The target is the cytochrome c oxidase copper chaperone from Puccinia.

Target sequence: MEAAQTQKVRTPPPEKLKPCCACPETKRVRDDCFLRYGPPDESKESTIKCAELIAAHRACMAQHGFNI

Starting minibinder sequence: MDEKIKLLFIYSLFDDGSDAEDIKEIILYDYKNGLLKEFKKLLDELSDSDESPEEVRSLIEEFAKKNGKSQEEVDKFMKAYELALEEIRELKQ

Predicted complex (target, then binder):
């Protein structure tokens, strides 16, 4: 049943659940890791050390329907 | 450290937001709720700077090249960023 492609069922976004607010904890720990180890494009350390936190935030956002 | 914080902020926004309205809301959330004080302080400073749109655009374009983001995504980010900063300035008034 792939009929939901056009509507996405949820055209109007709920005010309570937006990308800003869906995954605040994973966003915070990811960003804190970046502050600690530097930006991923400048630091191999950040890319390696923060990889799990990046993936966790991406997975959390995906659970709410936000594909990042 | 200001340059690093700017790059980290840009990185987080590109991954979190898919359109200009979402990106604007994310910036406002970071400013109002202050989950990371470094981002709130950064936005406070950027909203007071007439030079920040030019600085941020240069960083975003560089980031976009490294991360495979399109020029359309860069333009959406810049529009959202400037709108968010105007709202922040209004909050400070």
């Amino acid at each position: 049943m792939e009929a939901a492609q056009t509507q996405k069922v949820r055209t109007p976004p709920p005010e309570k659940l937006k990308p800003c607010c869906a995954c605040p904890e994973t966003k915070r720990v990811r960003d804190d890791c970046f502050l600690r180890y530097g930006p991923p494009d400048e630091s191999k350390e950040s890319t390696i050390k923060c990889a799990e936190l990046i993936a966790a935030h991406r997975a959390c956002m995906a659970q709410h329907g936000f594909n990042i | 450290m200001d340059e690093k914080i700017k790059l980290l902020f840009i990185y987080s926004l590109f991954d979190d937001g898919s359109d200009a309205e979402d990106i604007k809301e994310i910036i406002l959330y970071d400013y109002k709720n202050g989950l990371l004080k470094e981002f709130k302080k950064l936005l406070d400073e950027l909203s007071d700077s007439d030079e920040s749109p030019e600085e941020v655009r240069s960083l975003i374009e560089e980031f976009a090249k490294k991360n495979g983001k399109s020029q359309e995504e860069v333009d959406k980010f810049m529009k959202a960023y400037e709108l968010a900063l105007e709202e922040i300035r209004e909050l400070k008034q």

Every structure and binding outcome here is predicted by computation, and none is measured.

We begin with E38F, and with this edit the binder is expected to bind less tightly. In the starting design, our first baseline, E38 on binder helix 3 rests against target L35. Phenylalanine looks like a natural partner for a leucine, yet the variant cannot be placed on the target with confidence, so we have no new contacts to explain the loss. We keep the baseline.

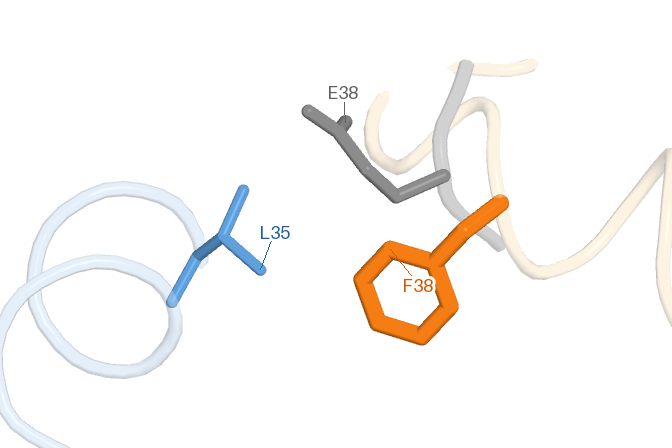
Binder edit E38F beside target L35, with the old side chain in gray, the new one in orange and the target in blue. Only one of the repeated predictions is pictured each time, with dashes for its possible hydrogen bonds; only those that persist from model to model count as bonds in the text.

Next we try Y11N+S12D+E38N, and modelled binding drops. On binder helix 1, Y11 lies against target F34 while S12 has no regular partner, and binder E38 meets target L35. The variant has no reliable placement. Removing an aromatic ring from beside a phenylalanine is a plausible cost, but we cannot separate the edits, and none is kept.

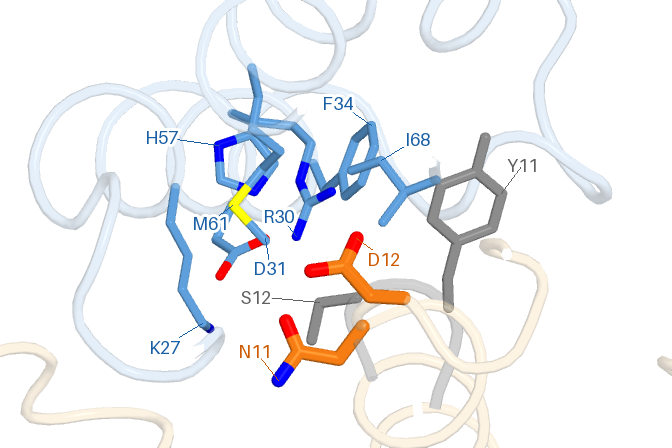
Y11N+S12D laid onto the baseline's pose, with target K27, R30, D31, F34, H57, M61 and I68.

The E25D mutant should bind the target about as well as the baseline does. E25, on binder helix 2, only grazes target K18 and C20. The shorter aspartate forms a salt bridge with that lysine and settles against the cysteine, while binder L7 loses touch with target P39. Gain and loss may cancel, and the baseline stands.

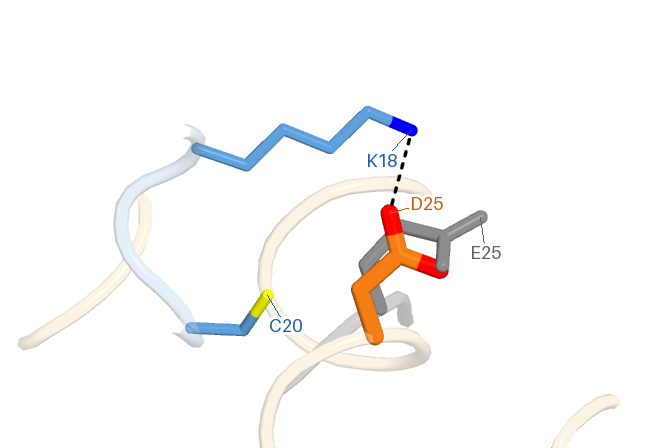
E25D with target K18 and C20.

Where K4R+L8V+E38Y is made, the binder's predicted affinity climbs. Neither K4 nor L8 on binder helix 1 has a steady partner beforehand. Now R4 hydrogen-bonds to the backbone of target L35 and R36 and lies against L35 and G38, while V8 nestles among target F34, L35 and P39. Binder Y38 keeps the contact with target L35.

Nearby, binder I5 gains target L35, binder Y11 gains target P39, and binder L7 moves from that proline to target E42. Arginine suits the exposed carbonyls at a helix end, and valine suits a hydrophobic patch, so helix 1 probably sits better, though no single edit can take the credit. All three enter the baseline.

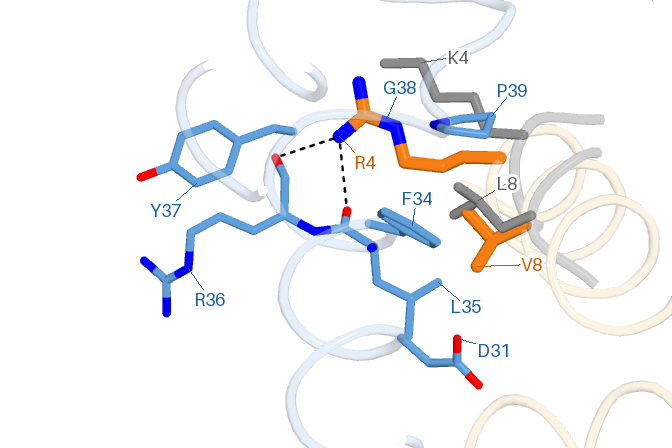
K4R+L8V with target D31 and the stretch from F34 to P39.

Now L7K on the binder: predicted binding is far above the baseline. The helix 1 leucine touches target E42 but offers nothing to its charge. Lysine keeps that packing and adds a salt bridge, which is the likely source of the gain. The benefit comes even though binder E62 now sits near the same target acid and binder I26 loses target P19. We carry L7K forward.

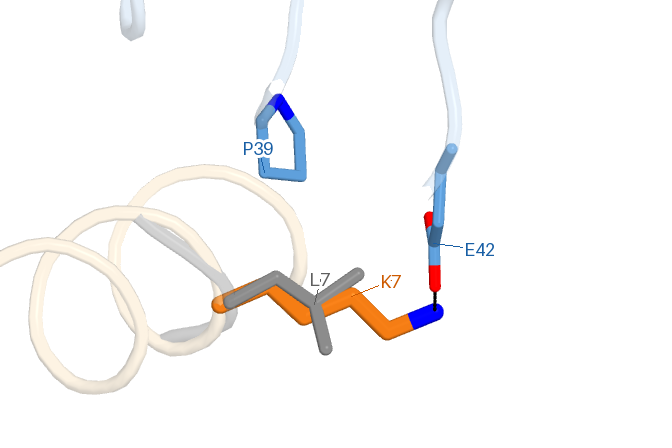
L7K with target P39 and E42.

Applied to this binder, D22E is predicted to be detrimental to binding. D22 on binder helix 2 sits against target P19, which the longer glutamate hardly reaches. Elsewhere, binder D15 loses its salt bridge to target R30, and binder D16 its hydrogen bond to target H57. Since the charge is unchanged, the extra length seems to disturb the fit. We keep D22.

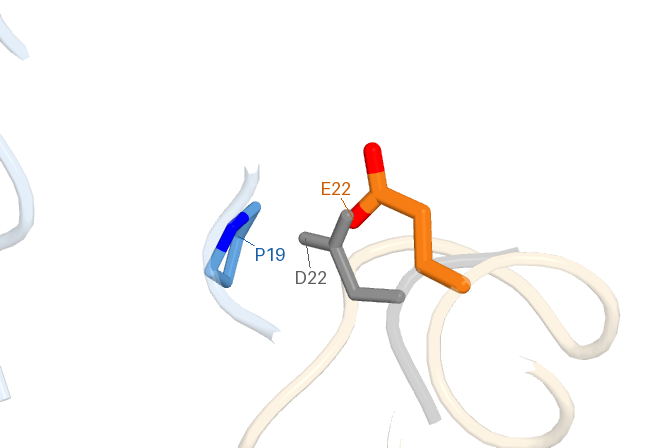
D22E with target P19.

With D15Q, the binder is expected to bind more tightly. This helix 1 edit gives up the salt bridge to target R30, and the glutamine merely brushes target R30, R58 and I68. However, binder S12 gains a hydrogen bond to target R30, and binder N67 comes against target D41. Perhaps a neutral side chain frees the arginine for a better arrangement of partners. D15Q joins the baseline.

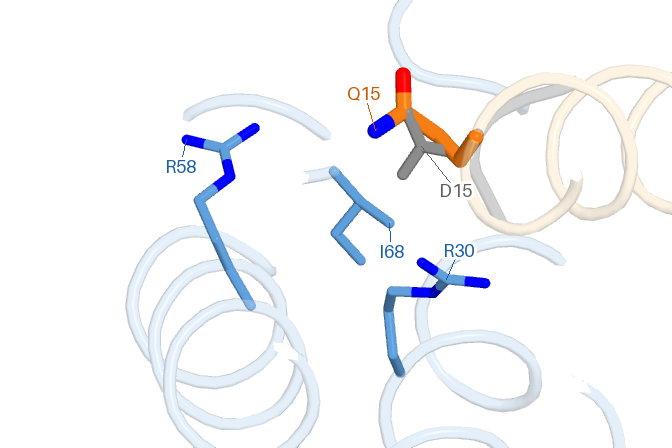
D15Q with target R30, R58 and I68.

We then try D22Q+L35P+E54A, and computed binding falls. Binder Q22 still meets target P19, and position 54 on binder helix 4 has no steady contact either way. The binder's own L35, in a loop, touches target P24 and R28, whereas proline retains only R28.

Binder S12 also loses its hydrogen bond to target R30, although binder Y38 gains one to target D32 and binder K66 pairs with target D41. Proline may constrain the loop awkwardly, but this trial does not isolate it. We discard the set.

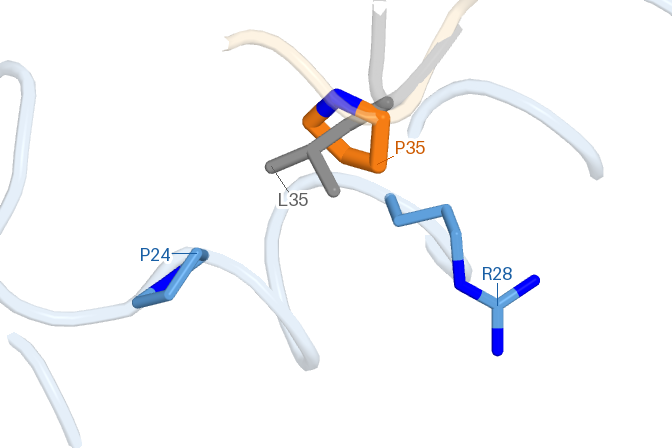
Binder edit L35P with target P24 and R28.

The K66R mutant should bind much as the baseline does. K66 on binder helix 4 already forms a salt bridge with target E42. Arginine's broader charged group spans target D41 and E42, and binder E62 no longer sits close to the latter. These contacts look helpful but bring no clear gain, suggesting that lysine already does what is needed. It stays.

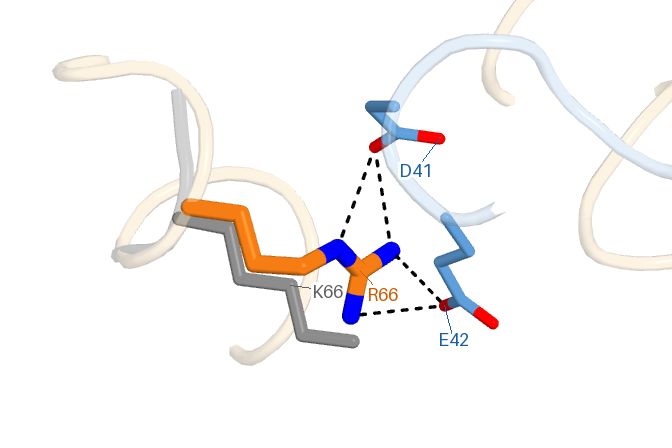
K66R with target D41 and E42.

Where Y29E is made, predicted affinity rises. The tyrosine on binder helix 2 covers target C20, C21 and P24, and glutamate keeps only the cysteines. Binder R4 also stops packing against target L35, and binder L35 leaves target P24. These losses do not explain the improvement, although an acid might suit a region with target K18 and K27 nearby. Y29E enters the baseline.

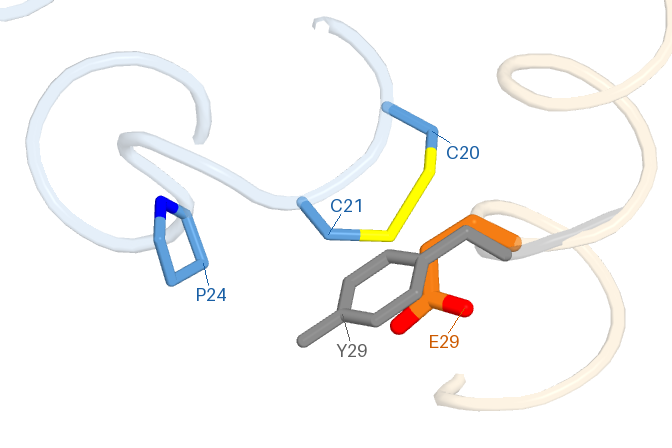
Y29E with target C20, C21 and P24.

Next, I5T on the binder: modelled binding is about level with the baseline. On helix 1, threonine touches target L35 as isoleucine does, probably helped by their similar branched shape. The binder loop gains contacts with target P24, E25 and L35, while binder K66 and N67 stop packing against target D41. We retain I5.

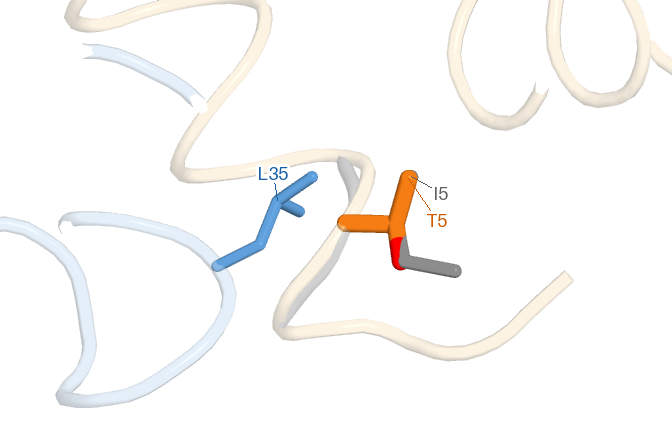
I5T with target L35.

Applied together, E25D+Y38E+K66R is predicted to be neutral for binding. Binder D25 again pairs with target K18. Binder E38 still meets target L35 but brings its negative charge near target D32, and binder R66 touches target E42 without the salt bridge that lysine makes. With packing also shifting elsewhere, favorable and unfavorable changes may balance. The baseline is unchanged.

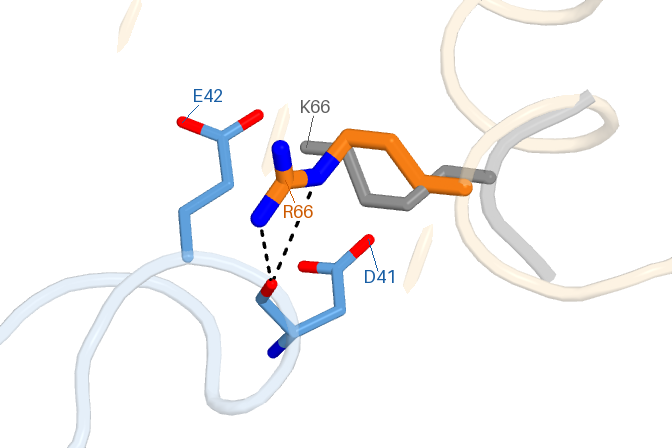
K66R, from the combined edit, with target D41 and E42.

With Q15E, the binder is expected to bind less tightly. Where glutamine makes only glancing contact, glutamate forms a salt bridge with target R58, and some packing is added elsewhere. Yet both acids tried at binder position 15 form salt bridges, and both fare worse than glutamine. We can infer that negative charge is costly here, perhaps because binder D16 is adjacent. Q15 stays.

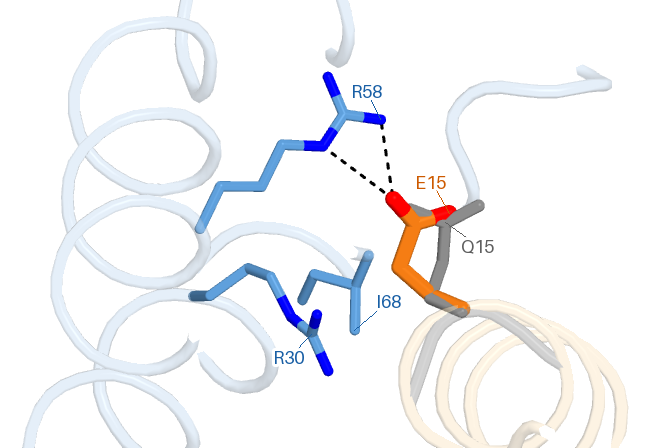
Q15E with target R30, R58 and I68.

We try E25D alone on the present baseline, and computed binding holds steady. The aspartate keeps the contact with target C20 and once more adds the salt bridge to target K18. Such a pair may gain little over each charge's interactions with water. We leave E25 in place.

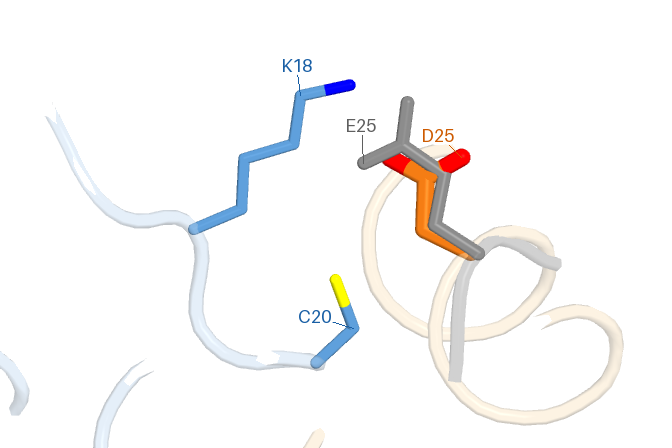
E25D beside target K18 and C20.

The Y11F+Y38T+F39Y mutant should bind about as avidly as the baseline. Binder F11 keeps the tyrosine's contacts with target F34, P40 and D41, suggesting that the ring matters more than the hydroxyl. On binder helix 3, T38 still meets target L35, and Y39 adds a hydrogen bond to target D31. Among other shifts, binder R4 loses its bond to the backbone of target L35. We adopt none of these edits.

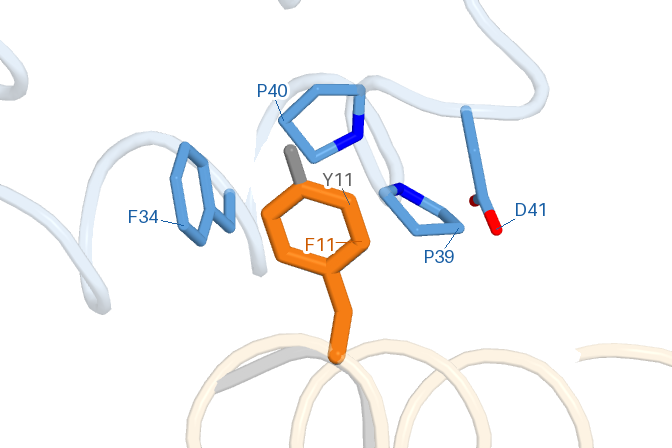
Y11F with target F34, P39, P40 and D41.

Now E73D on the binder: predicted binding is essentially flat. This position on helix 5 makes no lasting contact with the target as either acid. Binder I26 regains target P19, with no evident benefit, and the baseline stands.

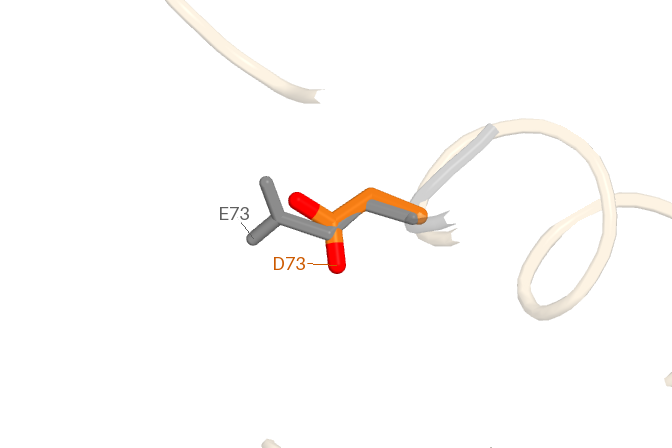
E73D, with no target residue close enough to draw.

Applied to this binder, K7F+E25Q+F39L is predicted to be strongly detrimental. Binder F7 still touches target E42 but cannot form the salt bridge. Binder Q25 stays on target C20, while L39 gives up phenylalanine's packing against target D31 and L35 and only skims K27. The earlier gain from L7K makes the lost charge a leading suspect, though the smaller side chain at 39 may share the blame. We discard the set.

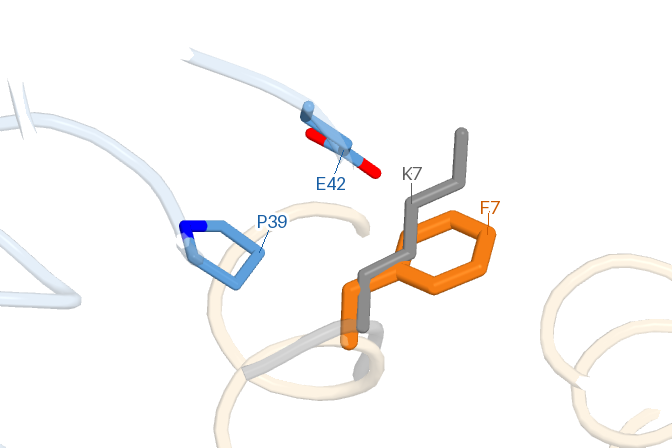
K7F with target P39 and E42.

With V8W+S12D+D16E, the binder is expected to bind far less tightly. In the baseline, binder V8 fits against target F34, L35 and P39, and binder S12 hydrogen-bonds to target R30 and D31. Binder D16 pairs with target R30 and hydrogen-bonds to H57. The variant has no trustworthy placement, so we can only suspect that tryptophan is too bulky, that aspartate repels target D31, or that glutamate overreaches. None is kept.

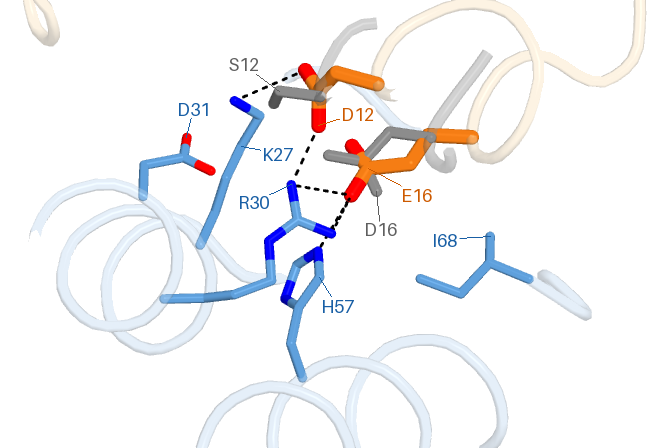
S12D+D16E with target K27, R30, D31, H57 and I68.

The best design is therefore the baseline reached with Y29E. It carries K4R+L7K+L8V+D15Q+Y29E+E38Y and is predicted to bind far better than the start, with a confidently modelled interface.

Final sequence: MDERIKKVFIYSLFQDGSDAEDIKEIILEDYKNGLLKYFKKLLDELSDSDESPEEVRSLIEEFAKKNGKSQEEVDKFMKAYELALEEIRELKQ

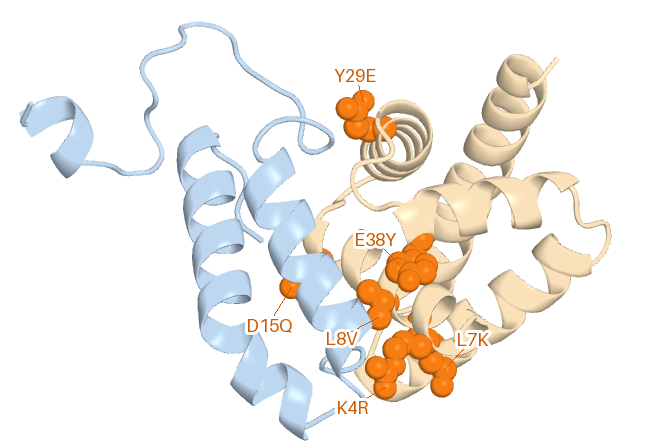
The final complex, with the target in pale blue, the binder in pale orange and side chains that differ from the start as orange spheres.

So what does this target want? The predictions favor an interface led by binder helix 1, most clearly with a positive charge at position 7 facing target E42. They favor designs with arginine at 4 against the target backbone, and a compact hydrophobic residue at 8 and an aromatic ring at 11 around target F34. Binder S12 and D16 supply polar partners for target R30, while position 15 does better as glutamine than as an acid.

In support, binder helix 2 lies along target P19, C20 and C21, with aspartate preferred to glutamate at 22 and glutamate to tyrosine at 29, and binder D30 pairs with target K27. Binder L36 and an aromatic residue at 39 cover the target helix around D31, and lysine or arginine at 66 faces target D41 and E42. Binder positions 5, 25 and 73 tolerate the modest single edits tried.

The predictions argue against an acid at binder position 15 and phenylalanine at 38. Less certainly, because the edits come in groups, they also discourage bulk at 8, aspartate at 12, proline at 35, and losing the charge at 7 or the rings at 11 and 39. An added salt bridge is not enough by itself: the one at 7 accompanies a large predicted gain, the one at 25 changes little, and those at 15 accompany weaker predicted binding.